# Tuning a minibinder against a DinB family protein

The target is a DinB family protein from Acidobacteriota.

Target sequence: MLKKSLDEYRKGATGALMDEYERAAFELKALIENIGEAEYPRIVEGESEHCCSIRIIMNHVVRAGYGYAKYTRDALSMNALPIEDKQIEQSEIGGEIDKMLAYTAEIFEGKWEMMDEEMESIYFKTRWEVTYNIDQLFEHAIVHILRHRRQIEKFLLKFQS

Starting binder: SRDEIAEEIVEELQEVYDEFLESDGDDAEEIEENFFELFRIRRRMRRLYDSGSISESQFELLDELYREFKDRIYDYLN

Predicted starting complex, target first:
Amino acid sequence: MLKKSLDEYRKGATGALMDEYERAAFELKALIENIGEAEYPRIVEGESEHCCSIRIIMNHVVRAGYGYAKYTRDALSMNALPIEDKQIEQSEIGGEIDKMLAYTAEIFEGKWEMMDEEMESIYFKTRWEVTYNIDQLFEHAIVHILRHRRQIEKFLLKFQS
Amino acid sequence: SRDEIAEEIVEELQEVYDEFLESDGDDAEEIEENFFELFRIRRRMRRLYDSGSISESQFELLDELYREFKDRIYDYLN
């Protein structure tokens, strides 16, 4: 779902970021739906053990997305669920991305129309020692998906040679 | 006017793309910053539409340009 009518997009600056996060995630989802079953778990020689297959990368993307949602929920004094460390297979990964996006969007339910300045004023420090406001974390989250999609596309090119 | 505002957004998008063209495509931090700038412009476009400062058709044309630049810069992410 790469294009929406304007009424389907969210209002507000934070809503615009959530829409872009979903766009990046849906593009990644579409890519994964089109790969072969043998490609998903295939190990790429010479890559680090934490990113050496599409399966490993995609599980990292989902776990990282829950991590970003947890930082945001903590900063807003909301409850956050434990992040499960399980291996998600190709047939399930699209649904797990959808669940992660819904969990993230739930943070802002009823708040998309609140003052953007309030949301921009909330800061927190990540485990990698960077201080973000919520909007900056979402900018990072979007680029994180795009980087991993690019990485996966490079793997697919290697598989074809 | 709406036209003047839309033209300003075109210039902002073009400036980000020009910065990308002048950059070394191997500088990951610079490429990421180009994306952050595009996302901030996209947020501003939404606010302008919400306030009636640009029309629906203007927003759609700006969004198409935004997406085109985003897609071109994407090939340089590492």
């Amino acid at each position: 779902m790469l294009k929406k009518s304007l009424d389907e997009y969210r209002k507000g600056a934070t809503g615009a970021l959530m829409d872009e996060y979903e766009r990046a995630a849906f593009e990644l989802k579409a890519l994964i739906e089109n790969i072969g079953e043998a490609e998903y778990p295939r190990i790429v020689e010479g890559e680090s053990e934490h990113c050496c297959s599409i399966r490993i990368i995609m599980n990292h993307v989902v776990r990282a997305g829950y991590g970003y949602a947890k930082y945001t929920r903590d900063a807003l004094s909301m409850n956050a669920l434990p992040i499960e460390d399980k291996q998600i297979e190709q047939s399930e990964i699209g649904g797990e991305i959808d669940k992660m996006l819904a969990y993230t969007a739930e943070i802002f339910e009823g708040k998309w129309e609140m003052m953007d300045e309030e949301m921009e004023s909330i800061y927190f420090k990540t485990r990698w020692e960077v201080t973000y406001n919520i909007d900056q974390l979402f900018e990072h989250a979007i680029v994180h998906i795009l980087r991993h999609r690019r990485q996966i596309e490079k793997f697919l090119l290697k598989f074809q040679s | 006017s709406r036209d003047e505002i839309a033209e300003e957004i075109v210039e902002e998008l073009q400036e980000v793309y020009d910065e990308f063209l002048e950059s070394d495509g191997d500088d990951a931090e610079e490429i990421e910053e180009n994306f952050f700038e595009l996302f901030r412009i996209r947020r501003r476009m939404r606010r302008l539409y919400d306030s009636g400062s640009i029309s629906e058709s203007q927003f759609e044309l700006l969004d198409e340009l935004y997406r085109e630049f985003k897609d071109r810069i994407y090939d340089y992410l590492n």

All structures and binding effects described here come from computation, not from measurement.

## The binder's helix 2

What happens when the binder takes Phe35 to Asp and Phe39 to Leu in helix 2, with Glu60 to Phe in helix 3?

This variant is far inferior by the score, so the starting design remains the incumbent, the best so far. The two original rings cover the target's Glu139, Ile142, Val143 and Leu146, while Glu60 only grazes its Leu6. The variant cannot be placed reliably. Putting a charge against nonpolar side chains is a plausible cause, though no mutation is isolated.

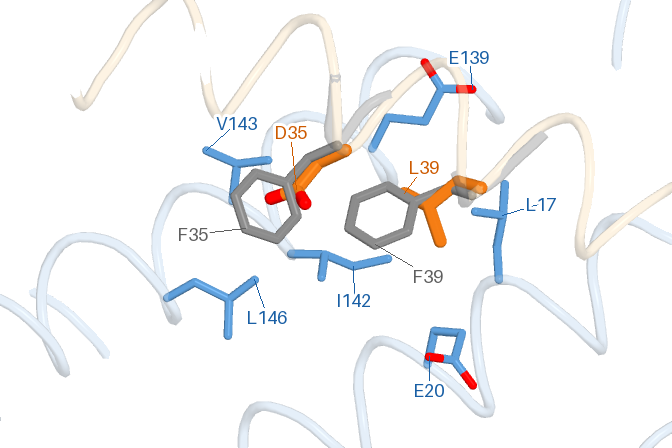
Phe39 to Leu and Phe35 to Asp, overlaid on the earlier pose near Ile142, Val143 and Leu146, with old side chains gray, new ones orange and target residues blue. Each close-up shows one of several predicted models, with close polar atoms joined by dashes; the text follows the consensus of the predictions, so the two can differ.

How does Phe35 to Trp fare alongside Tyr49 to Ile and Tyr76 to Val?

The combination is expected to reduce affinity. Trp35 keeps the target's Leu146 but loses Val143, Ile49 still meets its Leu6, and Val76 gives up a marginal contact with its Arg150. Binder Phe39 and Arg40 also leave target Glu139. The larger ring may disturb the fit, but the other mutations could contribute.

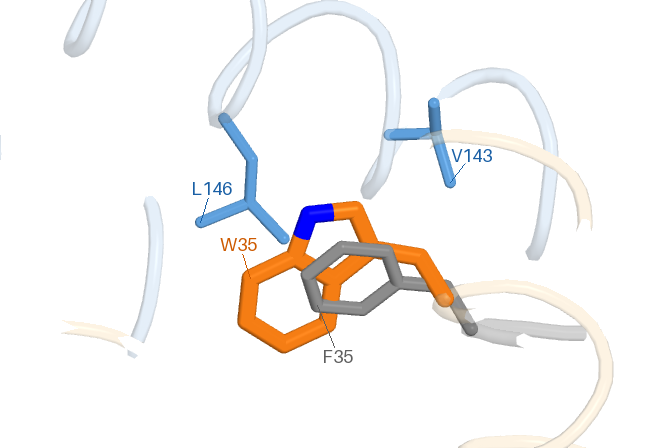
Phe35 to Trp beside the target's Val143 and Leu146.

What does Arg43 to Lys, further along helix 2, do?

It is predicted to bind more tightly, and becomes the incumbent. Like arginine, lysine lies against the target's Ala13 and Leu17 and forms salt bridges with Asp135 and Glu139. Binder Arg47 gains a bridge to target Glu120, while binder Arg40 loses one to Glu139. The slimmer cation may fit this acidic site more easily.

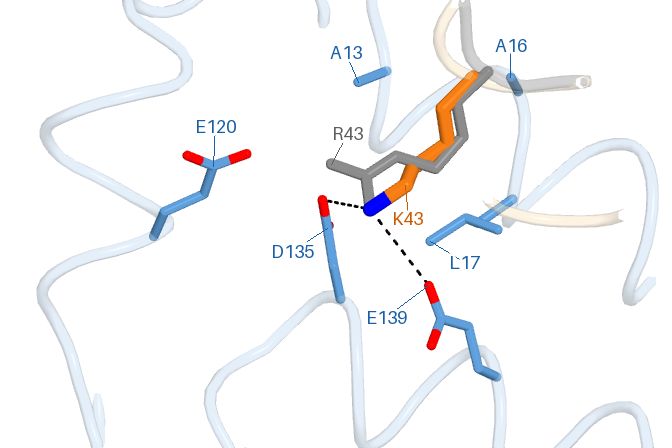
Arg43 to Lys among the target's Ala13, Leu17, Asp135 and Glu139.

What is the effect of Phe39 to Leu alone?

Leucine is expected to hurt. It retains the target's Glu139 and Ile142 and picks up Glu20, but no longer reaches Val143. Binder Tyr74 and Leu77 also lose target Leu146. Being nonpolar seems insufficient here, where the ring's breadth probably helps seat the binder.

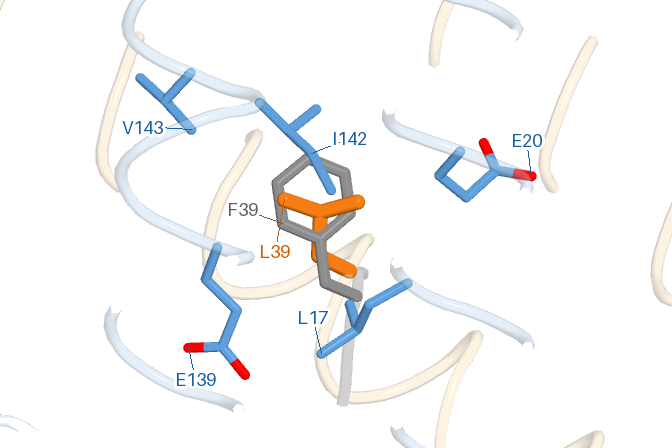
Phe39 to Leu with the target's Glu20, Glu139, Ile142 and Val143.

## Position 46 and the faces of helices 2 and 3

How does the design respond to Arg46 to Asp in helix 2?

Predicted binding becomes much weaker. Arginine donates a hydrogen bond to the backbone of target Arg10 and rests against Lys11, Gly12 and Ala16. Aspartate keeps only Ala16, cannot donate that bond, and brings a negative charge near target Asp19. Both the lost bond and the repulsion probably matter.

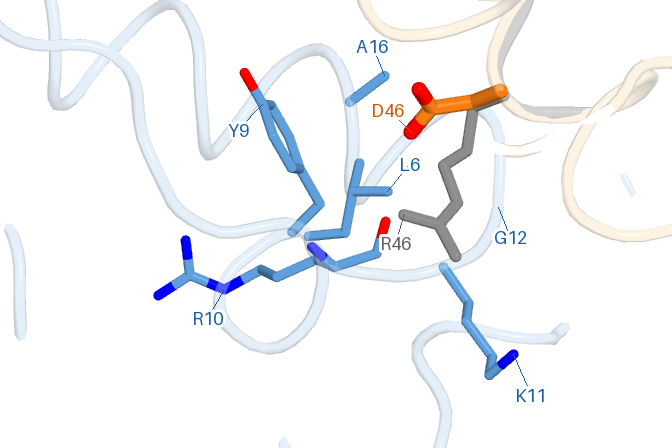
Arg46 to Asp near the target's Arg10, Lys11, Gly12 and Ala16.

What follows from Phe59 to Asn, Glu64 to Asp and Tyr66 to Gly, all in helix 3?

By the score, this variant is far inferior, and its position on the target is uncertain. In the incumbent, Phe59 contacts target Leu6, Tyr66 lies against and hydrogen-bonds to target Glu20, and Glu64 has no lasting partner. Removing both rings likely costs contact surface, and glycine may loosen the helix, but these effects cannot be separated.

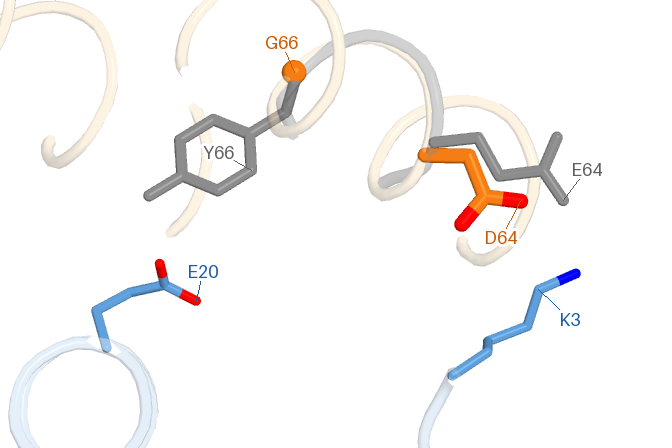
Tyr66 to Gly and Glu64 to Asp, overlaid on the earlier pose with the target's Lys3 and Glu20.

And what about Arg46 to Gln?

Glutamine is expected to enhance affinity and is carried forward. It preserves the hydrogen bond to the target's Arg10 backbone and the contacts with Lys11 and Ala16, while binder Glu60 settles against target Leu6. Position 46 therefore seems not to need a charge, and a neutral donor may sit more comfortably by this basic loop.

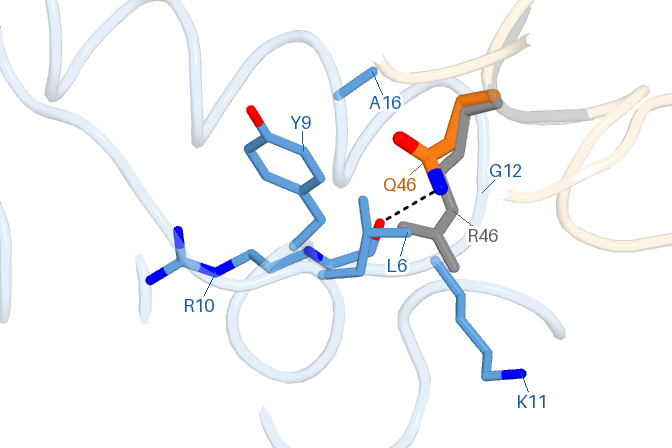
Arg46 to Gln beside the target's Arg10, Lys11 and Ala16.

Where does Phe35 to Val, in helix 2, leave the design?

It is predicted to bind more weakly. The incumbent's ring reaches target Leu146, whereas valine only brushes Val143, and binder Tyr74 loses some contact with target Glu153. Valine is probably too short, and its branched shape also suits helices poorly.

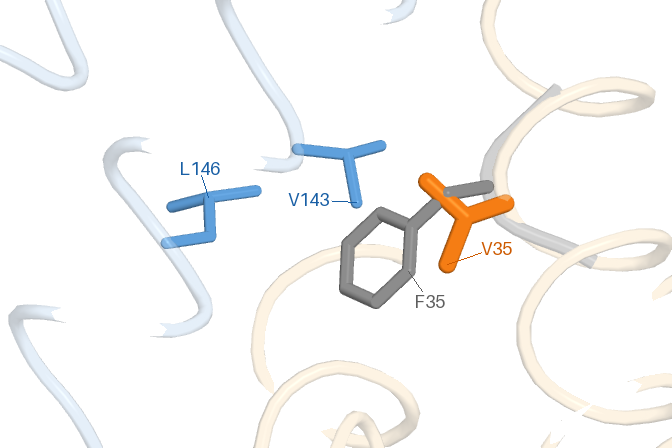
Phe35 to Val next to the target's Val143 and Leu146.

How does Gln46 to His compare?

Histidine is inferior by the score. It touches the target's Tyr9 and Ala16, but the bond to the Arg10 backbone disappears, as does one from binder Asp63 to target Tyr9. Although histidine can donate a hydrogen bond, its rigid ring may be unable to aim it as glutamine does.

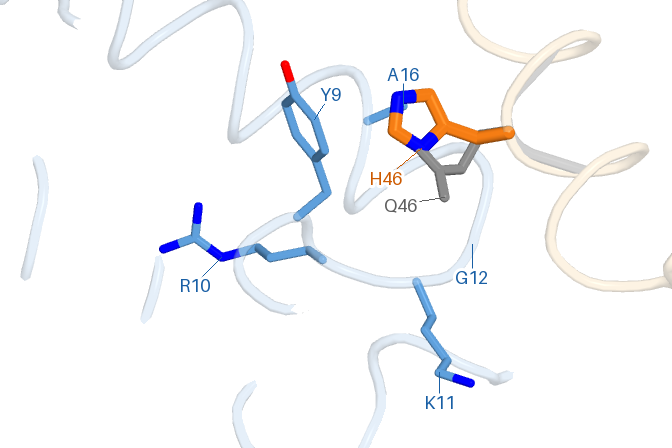
Gln46 to His with the target's Tyr9, Arg10 and Ala16.

What comes of combining Phe35 to Gln, Gln46 to Asn and Phe59 to Ile?

Together they are expected to hurt badly, and no dependable binding arrangement emerges. The replaced binder residues engage the target's Leu146, its Arg10 backbone, and its Leu6 and Tyr9, respectively. Losing the rings and shortening the donor could each weaken an anchor.

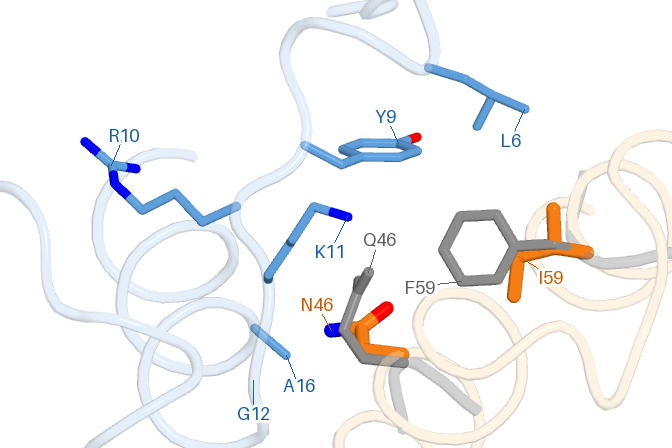
Gln46 to Asn and Phe59 to Ile, overlaid on the earlier pose near the target's Leu6, Tyr9 and Arg10.

What if Lys43 to Leu, Gln46 to Arg and Tyr66 to His come together?

The variant is predicted to bind far more weakly, with no trustworthy placement. Leucine cannot make the lysine's salt bridges to target Asp135 and Glu139, and histidine may fall short of target Glu20. Since earlier incumbents accommodate Arg46, the other two mutations are likelier causes.

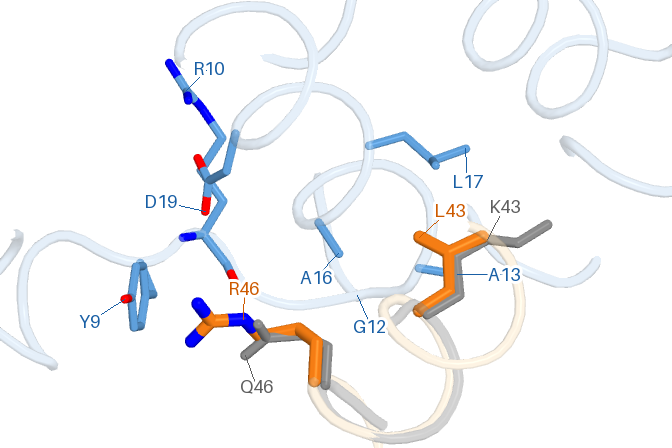
Gln46 to Arg and Lys43 to Leu, overlaid on the earlier pose near the target's Arg10, Ala13 and Leu17.

## The flanks and centre of the interface

What does Glu32 to Asp, early in helix 2, change?

Expected affinity is essentially unchanged, so Glu32 stays. The shorter acid keeps the salt bridge to target Arg147 but loses Val143, which binder Phe35 now touches. Charge may count for more than length here.

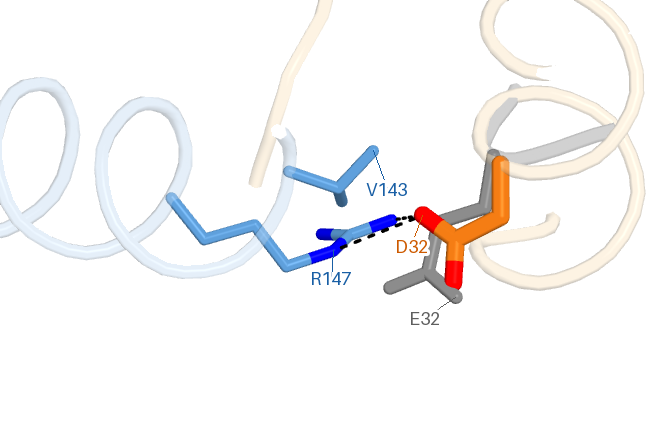
Glu32 to Asp by the target's Val143 and Arg147.

How do Gln46 to Tyr, Glu60 to Val and Tyr74 to Glu perform as a set?

They are expected to reduce affinity. Tyr46 spreads across the target's Tyr9 region and hydrogen-bonds to Asp19, but loses the Arg10 backbone bond. Val60 meets target Lys3 and Leu6. In helix 3, Glu74 trades the ring's packing and hydrogen bonds around target Leu146, Arg149, Arg150 and Glu153 for a salt bridge to Arg149, close to the like-charged Glu27. The new contacts apparently fail to repay those losses.

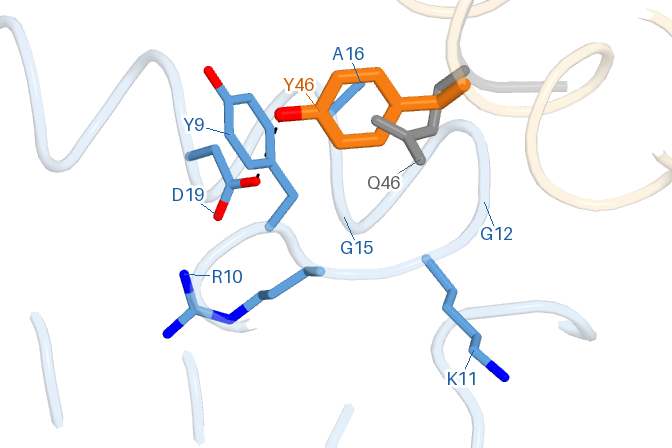
Gln46 to Tyr among the target's Tyr9, Arg10, Ala16 and Asp19.

What results from Phe39 to Asp?

A large drop in affinity is predicted, and the model cannot settle on how the binder sits. Aspartate removes the ring covering target Ile142 and Val143 and would put an acid near target Glu139. Lost packing, a buried charge and repulsion are all plausible costs.

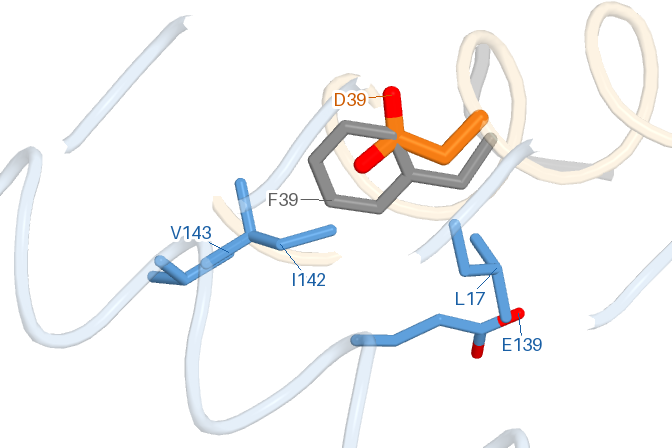
Phe39 to Asp, overlaid on the earlier pose by the target's Glu139, Ile142 and Val143.

How does Phe39 to Arg do with Asp75 to Trp and Leu77 to Trp?

This set is far inferior by the score. Arg39 forms a salt bridge with target Glu139, but both it and binder Phe36 lose Val143. Trp75 has no stable target contact, while Trp77 keeps the leucine's partners. Uncovering Val143 echoes the Leu39 variant, although arginine cannot be blamed alone.

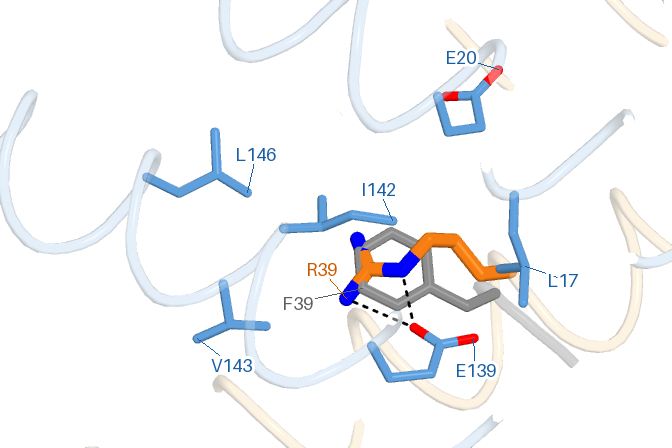
Phe39 to Arg near the target's Glu139, Ile142 and Val143.

## Helix 3 and the binder's tail

What difference does Leu77 to Met make in the tail?

The two are about equal by the score, and leucine is retained. Both lie against the target's Leu146 and Arg147 and bond to Arg150 through their backbone. Methionine adds packing against Arg150 without evident benefit, suggesting that either nonpolar chain suffices.

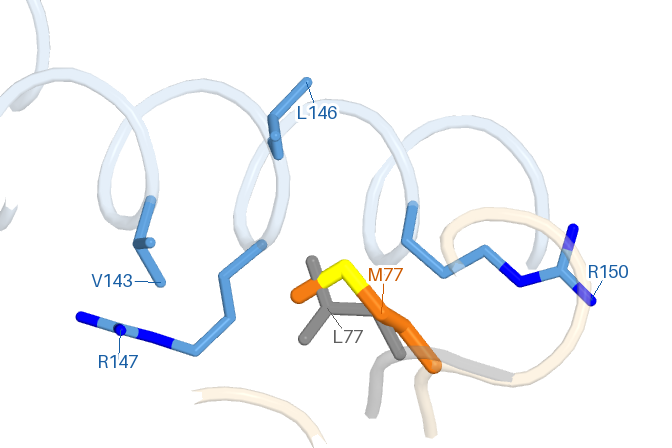
Leu77 to Met against the target's Leu146, Arg147 and Arg150.

What is the outcome of Arg67 to Met in helix 3?

It is expected neither to help nor to hurt, so the incumbent stands. Methionine still touches target Arg23 without the like-charge pairing, but loses target Met1, and binder Gln46 loses target Lys11. The relief and the losses may cancel.

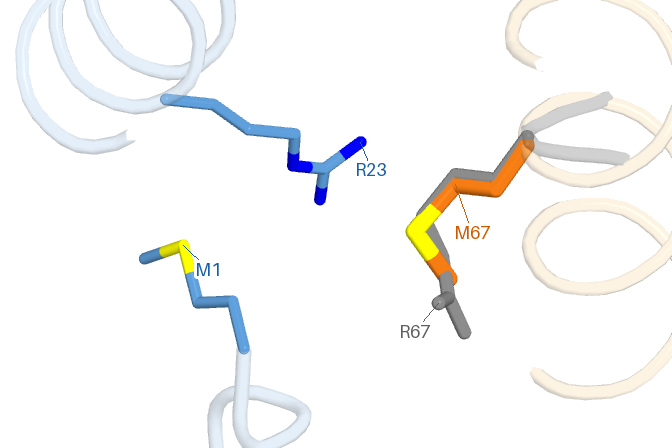
Arg67 to Met with the target's Met1 and Arg23.

What do Glu56 to Asp, Glu60 to Arg and Asp75 to Leu, all in helix 3, produce?

This variant is superior by the score and becomes the incumbent. Asp56 and Arg60 both stay on target Leu6, and Arg60 adds a hydrogen bond to the target's Lys4 backbone. Leu75 keeps its backbone bond to target Arg150. Binder Asn78 gains a backbone bond to target Arg147, while Leu77 loses its own to Arg150. The new Arg60 bond may contribute, but the credit belongs to the set.

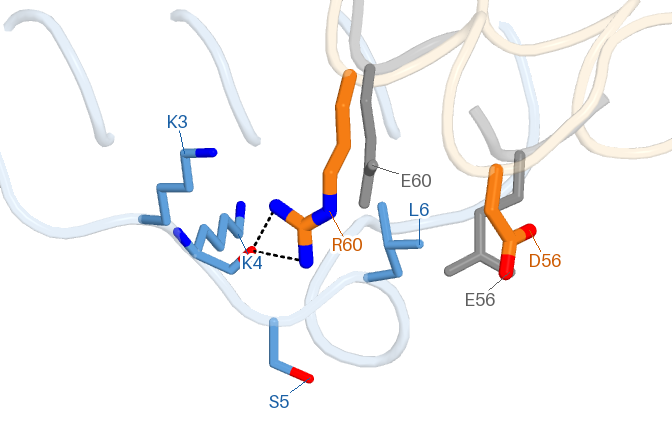
Glu60 to Arg and Glu56 to Asp beside the target's Lys4 and Leu6.

## What this target wants from a binder

The best design carries Arg43 to Lys, Arg46 to Gln, Glu56 to Asp, Glu60 to Arg and Asp75 to Leu. It is far superior to the start by the score, and its interface is modelled with confidence.

Final binder: SRDEIAEEIVEELQEVYDEFLESDGDDAEEIEENFFELFRIRKRMQRLYDSGSISDSQFRLLDELYREFKDRIYLYLN

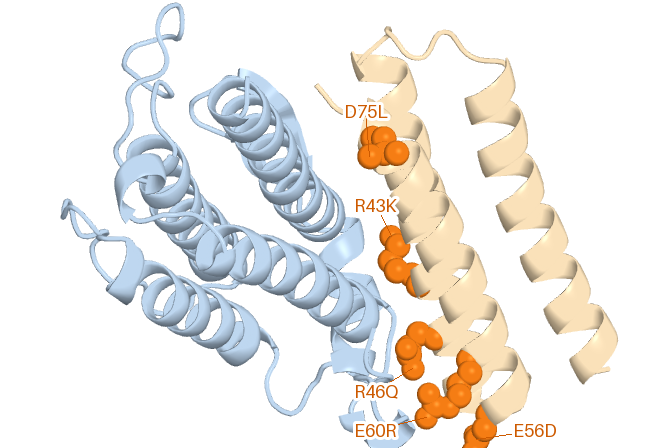
The final complex, with the target pale blue, the binder pale orange and side chains that differ from the start as orange spheres.

The predictions favor phenylalanine at binder positions 35 and 39, over the target's Ile142, Val143 and Leu146. They favor lysine at 43, between target Asp135 and Glu139, and a flexible, neutral donor such as glutamine at 46 for the target's Arg10 backbone.

Combined mutations suggest, less firmly, keeping binder Phe59, Tyr66 and Tyr74 and using Arg60 to reach the target's Lys4 backbone. There is latitude for either acid at 32, arginine or methionine at 67, and leucine or methionine at 77.

The predictions argue against shrinking or charging the rings at 35 and 39, placing acids near target Asp19 or Glu139, and giving up the hydrogen bond at 46 for extra bulk.